The starting design was an antibody Fv modelled against a GIY-YIG domain-containing protein from Bacillota. Every structure and outcome here was computed, and nothing was measured in the lab.

Target: MINNYKSSHVEKFKKLKAPEKDGFYTYILLCDDGSLYTGWTVNLAKRIDTHNSGSGAKYTSTRVPVDLVYYEEFDNRSEAMSREWHIKKMTREAKEQLITKL

Starting design: VH: QVQLVQSGAEVKKPGASVKVSCKGSGYFSADDQIHWVRQAPGQRLEWIGEIIIEDGVTYYNQKFKGRVTLTVDISASTAYMELSSLRSEDTAVYYCARAGSDEYSLYPMSVWGQGTLVTVSS VL: DVVMTQSPLSLPVTPGEPASISCRSSQSLLTSLGSVFLNWYLQKPGQSPQLLIYGGSDRFSGVPDRFSGSGSGTDFTLKISRVEAEDVGVYYCMQLLELPYTFGQGTKVEIK

Here is the predicted structure of the unmutated complex.
Amino acid sequence: MINNYKSSHVEKFKKLKAPEKDGFYTYILLCDDGSLYTGWTVNLAKRIDTHNSGSGAKYTSTRVPVDLVYYEEFDNRSEAMSREWHIKKMTREAKEQLITKL
Amino acid sequence: QVQLVQSGAEVKKPGASVKVSCKGSGYFSADDQIHWVRQAPGQRLEWIGEIIIEDGVTYYNQKFKGRVTLTVDISASTAYMELSSLRSEDTAVYYCARAGSDEYSLYPMSVWGQGTLVTVSS
Amino acid sequence: DVVMTQSPLSLPVTPGEPASISCRSSQSLLTSLGSVFLNWYLQKPGQSPQLLIYGGSDRFSGVPDRFSGSGSGTDFTLKISRVEAEDVGVYYCMQLLELPYTFGQGTKVEIK
């Protein structure tokens, strides 16, 4: 069951509190089906709320609720978008290592 | 596959406004971007601005700031560009284009409307 | 604004032969992580622009492999390894590193 898989992954990854201030953020969400979604935004708290309302992205609209498990802040949108692209190309294992940094 | 269909050609007098619509064949995702680009006769493409569907956040080419307004009606799957205080040099074909998030990094404008000719003549 | 300069502006070609289009930006289009904020579009006669290359070198879905993009920093090239009749039109480079996004002048490719 997809819900059981999500529950297991939530315990593995710490849920983060999103910054509410404007900025340039690259982020990773843990979706309800256990998949990882990568995005960028200028207001992370608002973007998380939009994802959880079911209208955040095509991918996440059927995989709510989502939890924030990783983010980085940048000085401008191009650097945030560049990081988003690099993360999207990572394997699942590489993303998990990024999220859980020891 | 999403298609973008724009409203028909417009003829306007200097000082008037025009509002061009851009309807998607399916629903827009919240993190889609709708861009607007124009092309005057024989000239290069010129970026006007973009709107992010989720929250209506807009970015404008400063050249058009104060004269252009981008909006979206999510329930109607329609984006709009309104350009005010029209001048003869605003005569151009106006395109909308969608940059979708799910499949393409760096958000390229991958789907384009057919274009809307706006003619401004005295 | 970032200025995009294309060369040549007119490119008559013989079908089956290679073609090369240059694009230069007034500033680097490279991020600290090495992403290239440069796209290539083709506008065929009477049509809307269509995406060919994004990220400097990545082909858009359905674009034939005879099209390739290369370059870094400020100097970029679009190559067509063997020009076909359907490749006629105006090619534009576009930067998306800095607002406002800007296009080159266009390179008109036509059969001679």

Binder residues are marked heavy or light, unmarked residues belong to the target, and numbering is sequential along each chain.

The design sat across two patches. On the helix from R77 to K88, light T31, S32, L33, S35 and F37 of CDR-L1 formed a row of contacts, heavy E50 and light Y101 held R77, and CDR-H3 placed heavy Y107 against W40, M81 and E84. On the other patch, heavy E54 and D55 of CDR-H2 paired with the target's R47 and K46, while heavy D31 of CDR-H1 hydrogen-bonded to Y37.

## Variant 1

Heavy D55N and L106G with light F37Y and L99N were predicted to diminish binding. No reliable pose emerged, so only the old contacts offered clues. The edits removed the charge that paired with K46 and the leucine that rested on W85, and added a hydroxyl to the ring against S78 and M81. Any of these could have contributed.

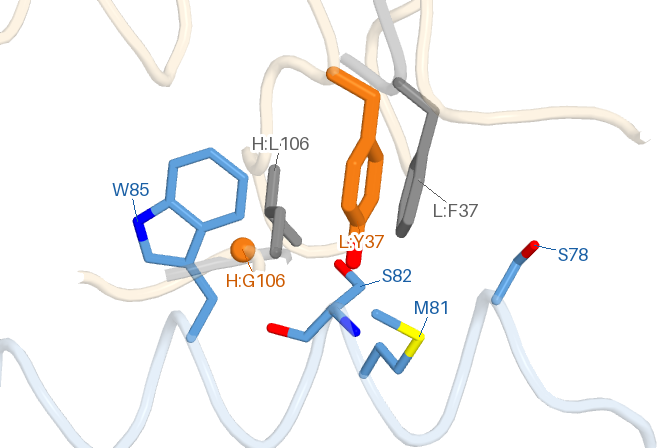
Light F37Y and heavy L106G, with old side chains gray, new ones orange, and target residues S78, M81, S82 and W85 blue. Only one of the repeated predictions is pictured each time, with dashes for its possible hydrogen bonds; the text counts only contacts that most of the models share.

## Variant 2

Heavy E50Q left predicted affinity about unchanged. The neutral glutamine gave up the salt bridge and only grazed R77, and light L97 lost its backbone hydrogen bond to S78. The bridge therefore seemed dispensable, at least with a similarly sized polar replacement.

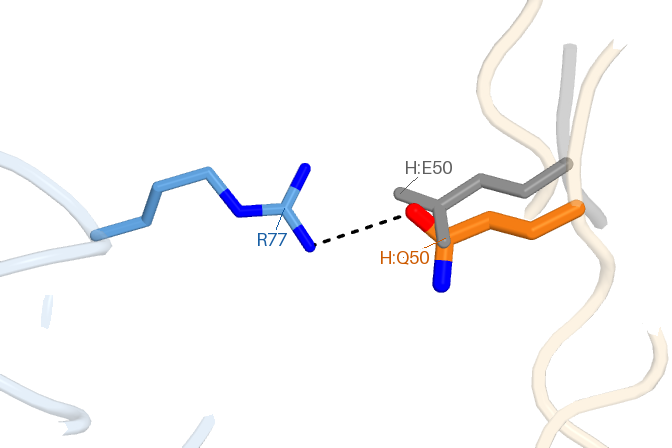
Heavy E50Q beside target R77.

## Variant 3

With heavy E50L and light L33V, predicted affinity fell sharply. Leucine put a nonpolar group where an acid had met R77, and valine shortened the side chain that had lain against R83 and H86. The complex could not be placed with confidence, and neither edit was isolated.

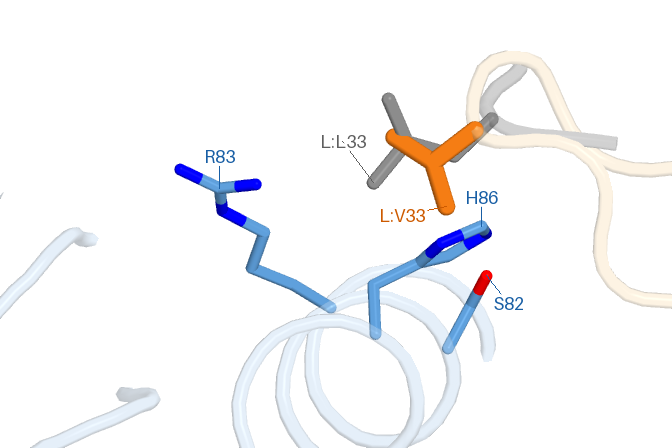
Light L33V with target S82, R83 and H86.

## Variant 4

Heavy Y104D with light L97F was predicted to boost binding, and this variant became the parent. In CDR-L3, light F97 kept the backbone hydrogen bond to S78 and added packing against that serine. Heavy position 104 made no lasting contact before or after. The broader ring was the visible explanation, although the aspartate may also have helped.

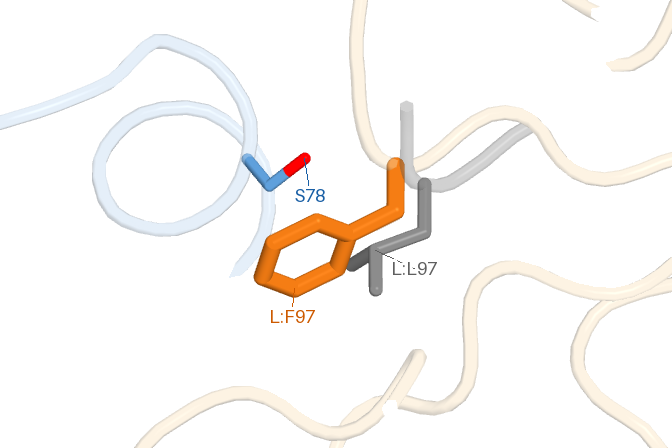
Light L97F next to target S78.

## Variant 5

Heavy D55E and light L96S ranked level with the parent and were not kept. Heavy D55 had bridged to R47 in this parent, whereas the longer glutamate only brushed K46, R47 and T50. Light position 96 stayed marginal to S78. Heavy E54 also lost its R47 bridge and heavy Y107 its M81 packing, so the contacts did not explain the even result.

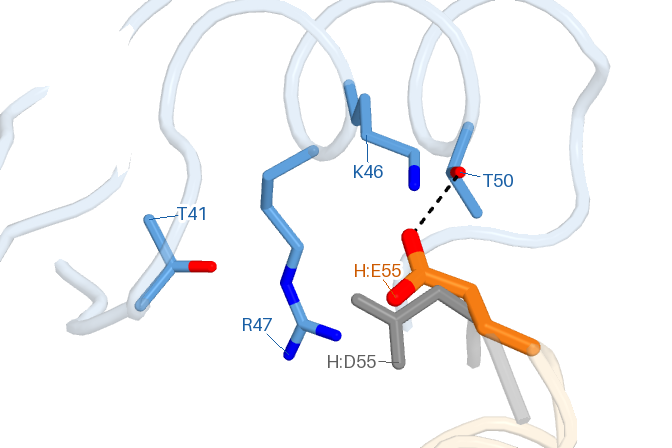
Heavy D55E among target T41, K46, R47 and T50.

## Variant 6

The pairing of heavy E54D and light L33F was computed to be unfavorable. Heavy E54 had bridged to R47 and hydrogen-bonded to H51, but the shorter aspartate hardly reached the target here, and heavy D55 lost its R47 bridge too. Light F33 picked up F74 and S82 while letting go of H86. Both patches thus lost polar contacts.

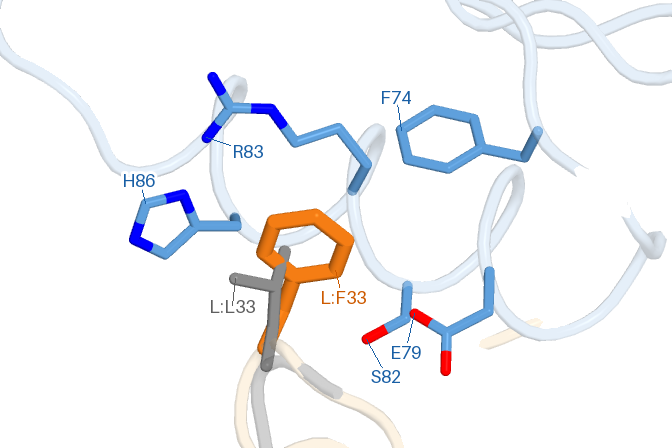
Light L33F with target F74, S82, R83 and H86.

## Variant 7

Heavy D55T with light S32L, L33Y and F37G ranked far lower. Threonine exchanged the R47 bridge for contact with V42, leucine lost both hydrogen bonds to E79, and glycine removed the ring covering S78 and M81. The pose shifted, and heavy Y107 lost its bond to E84. New contacts, including light Y33 on F74, apparently could not compensate.

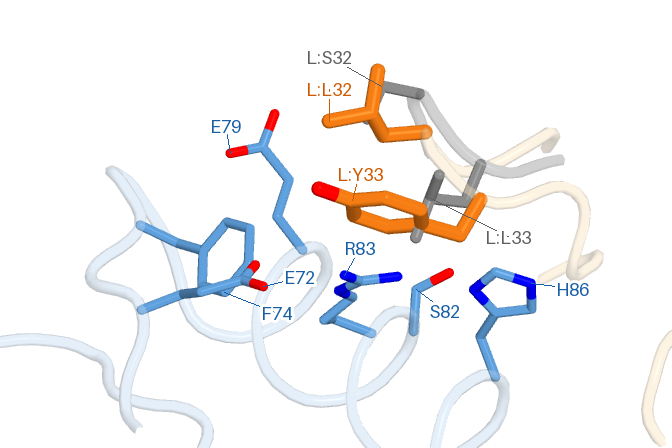
Light L33Y and S32L near target F74, E79, S82, R83 and H86.

## Variant 8

On its own, light L33F was expected to reduce affinity. The ring spread over F74, S82, R83 and H86, but the backbone hydrogen bond to H86 disappeared, as did the bridge from heavy D55 to R47. In this parent, wider packing seemed not to repay those losses.

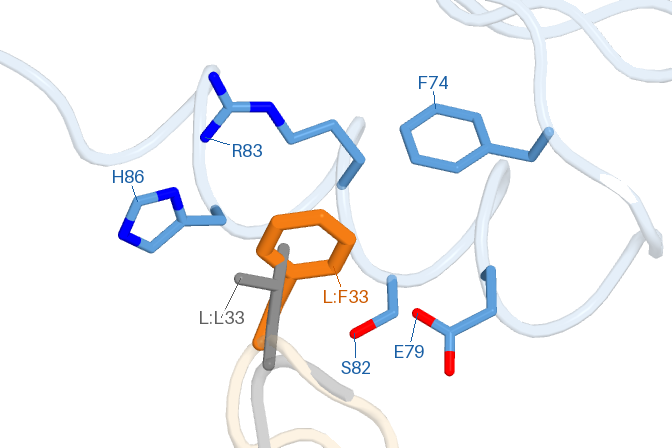
Light L33F beside target F74, E79, S82, R83 and H86.

## Variant 9

Predicted affinity fell steeply with heavy E50K, E54D and D102E plus light L99E. Heavy K50 and light E99 both lost contact with R77, and heavy D54 only skimmed R47. Heavy E102 gained no more than a faint touch on K88. Repulsion between the lysine and R77 was a plausible cause, though it was not tested alone.

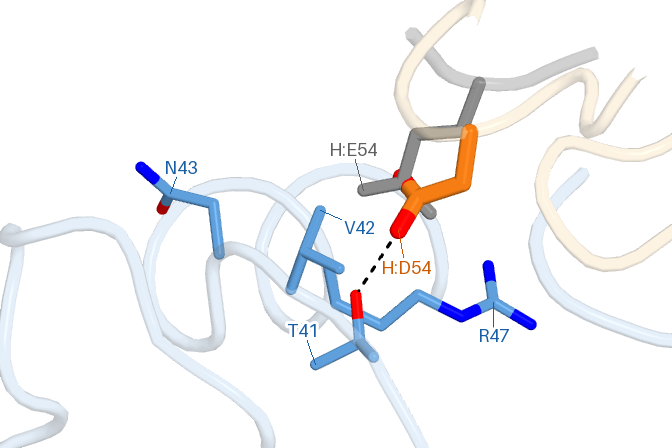
Heavy E54D with target T41, V42, N43 and R47, the old binder laid onto the new pose.

## Variant 10

Heavy D31V, S101Y and L106F with light T31N were computed to be strongly unfavorable, and gave no dependable pose. Light T31 had nestled among S78, E79 and S82 with a hydrogen bond to S82, and heavy L106 had rested on W85. The other two positions had made little or no contact. A poorer fit along the helix was one possible reason.

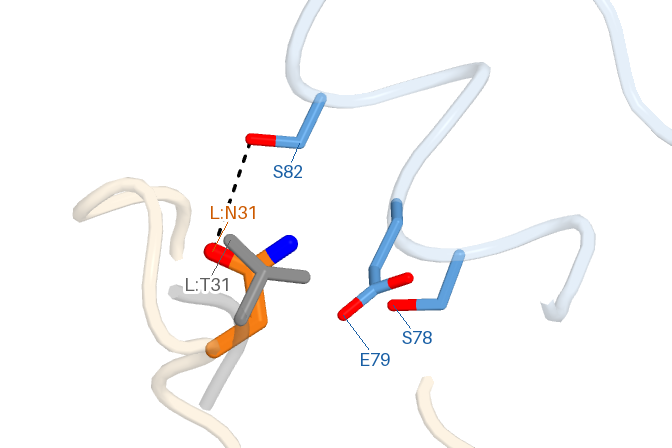
Light T31N with target S78, E79 and S82.

## Variant 11

Together, heavy D31E and D55N ranked lower. Heavy D31 had only a glancing contact in the parent, while glutamate reached far enough to bond with Y37 and bridge to R47. However, heavy N55 lost its position's R47 bridge, the pose moved, and light L99 left R77. Losing the charge at heavy 55 may have outweighed the gains.

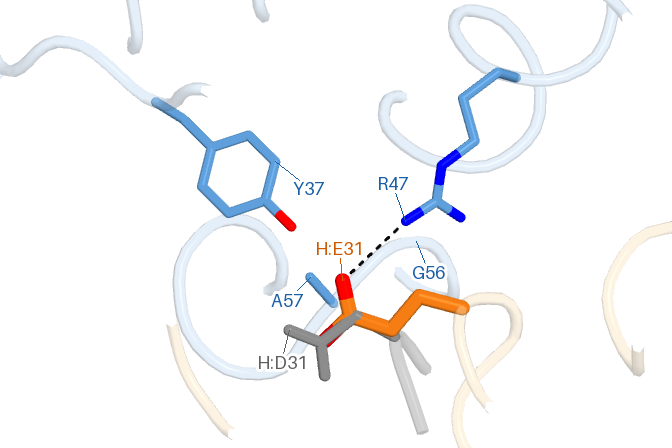
Heavy D31E among target Y37, R47, G56 and A57.

## Variant 12

Heavy S105D and Y107F with light F37V and F97Y were predicted to diminish binding greatly. No trustworthy pose was found. All four positions had touched the helix: heavy S105 bonded to W85, heavy Y107 bonded to E84, and both light rings lay on S78. The missing tyrosine hydroxyl and the smaller side chain at light 37 were reasonable suspects.

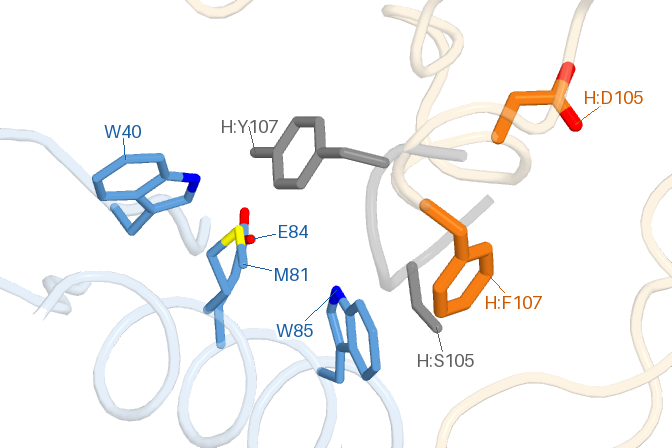
Heavy Y107F and S105D with target W40, M81, E84 and W85.

## Variant 13

Heavy I52L made no appreciable difference to predicted affinity, and the parent was retained. The isoleucine in CDR-H2 had scarcely touched R47, and leucine found no steady partner, so reshaping this side chain probably had little to act on.

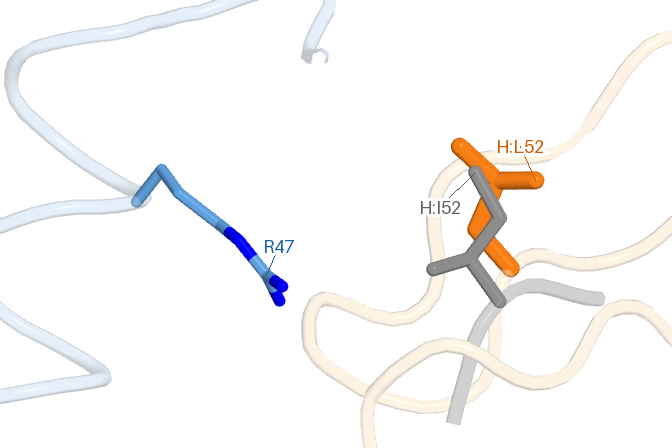
Heavy I52L near target R47.

## Variant 14

Heavy E50D, E54L and Y107L with light Y101N were expected to reduce affinity. Heavy D50 preserved the R77 bridge, but light N101 lost the hydrogen bond to that arginine. Heavy L54 lay against R47 and T50 without the glutamate's polar bonds, and heavy L107 vacated the site at W40, M81 and E84. The pose shifted, perhaps because several anchors went at once.

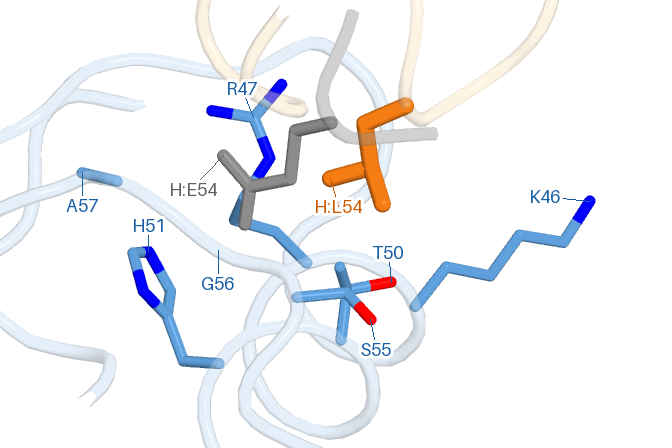
Heavy E54L with target K46, R47, T50 and H51.

## Variant 15

Predicted affinity rose with heavy D31E, E54D and D55E plus light L33F, making this the new parent. Heavy E31 bonded to Y37 and pressed against Y37 and R47, despite lying near the like-charged E84. Heavy D54 gave up H51 but bridged to both K46 and R47 and bonded to T50. Heavy E55 kept the R47 bridge and reached T41, V42 and K46. Light F33 covered F74, S82 and R83, while heavy I52 and V57 settled onto the target's W40 and V42.

Each edit had appeared earlier in a level or lower-ranking variant. The three acids may have needed to change length together to fit the basic patch, but no single edit could be credited.

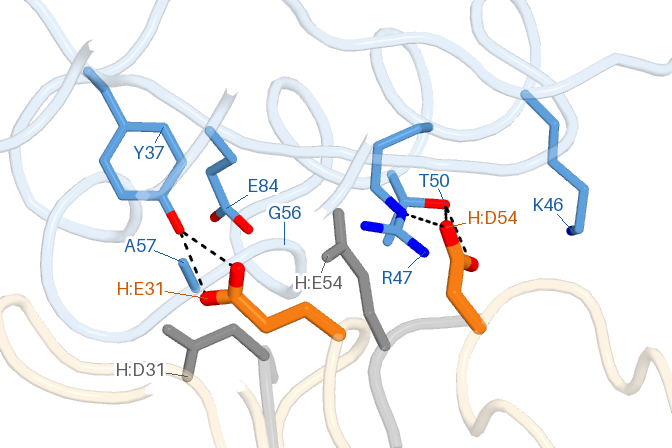
Heavy E54D and D31E with target Y37, K46, R47, T50 and E84.

## Variant 16

Made on the new parent, heavy I52L was predicted to boost binding greatly and was kept. The side chain moved from W40 to V42. Heavy D54 gained a hydrogen bond from its backbone to K46, and heavy E55 gained one to the backbone of V42 while losing its K46 packing. With this position now against the target, unlike in variant 13, leucine's different branching probably let the loop seat better.

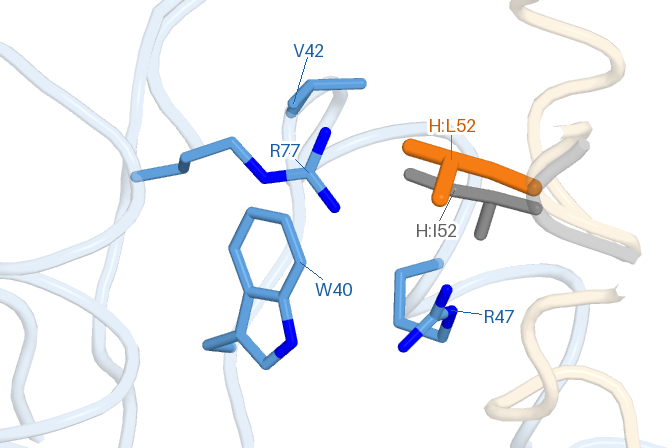
Heavy I52L among target W40, V42, R47 and R77.

## The final design

Variant 16 was the best overall and ranked far higher than the start, with a confidently predicted interface. It carried heavy D31E, I52L, E54D, D55E and Y104D, and light L33F and L97F. Heavy D104, initially without a partner, now bridged to K88 and lay against W85.

Final design: VH: QVQLVQSGAEVKKPGASVKVSCKGSGYFSAEDQIHWVRQAPGQRLEWIGEILIDEGVTYYNQKFKGRVTLTVDISASTAYMELSSLRSEDTAVYYCARAGSDEDSLYPMSVWGQGTLVTVSS VL: DVVMTQSPLSLPVTPGEPASISCRSSQSLLTSFGSVFLNWYLQKPGQSPQLLIYGGSDRFSGVPDRFSGSGSGTDFTLKISRVEAEDVGVYYCMQLFELPYTFGQGTKVEIK

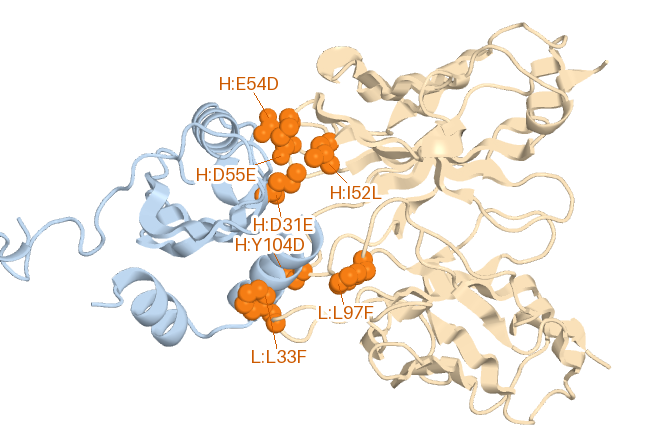
The final complex, with the target pale blue, the binder pale orange, and side chains that differ from the start as orange spheres.

## What the predictions favored

Around K46 and R47, the predictions favored a matched set of acids: aspartate at heavy 54 and glutamates at heavy 31 and 55, with leucine at heavy 52 against V42. Along the helix, they favored tyrosine at heavy 107 for packing and the bond to E84, phenylalanines at light 37 and 97 over S78, and small hydroxyl side chains at light 31, 32 and 35 for E79 and S82. Heavy L106 and D104 covered W85 and K88 on the target. Light Y101 and heavy E50 held R77, with glutamine tolerated at heavy 50.

Variants ranked lower when they removed the acid at heavy 54 or 55, put leucine or lysine at heavy 50, or replaced heavy Y107 or light F37, although these edits always came with others. Light L33F was unfavorable alone and was carried forward only alongside the rearranged acids, so the predictions gave no support for adding bulk there by itself.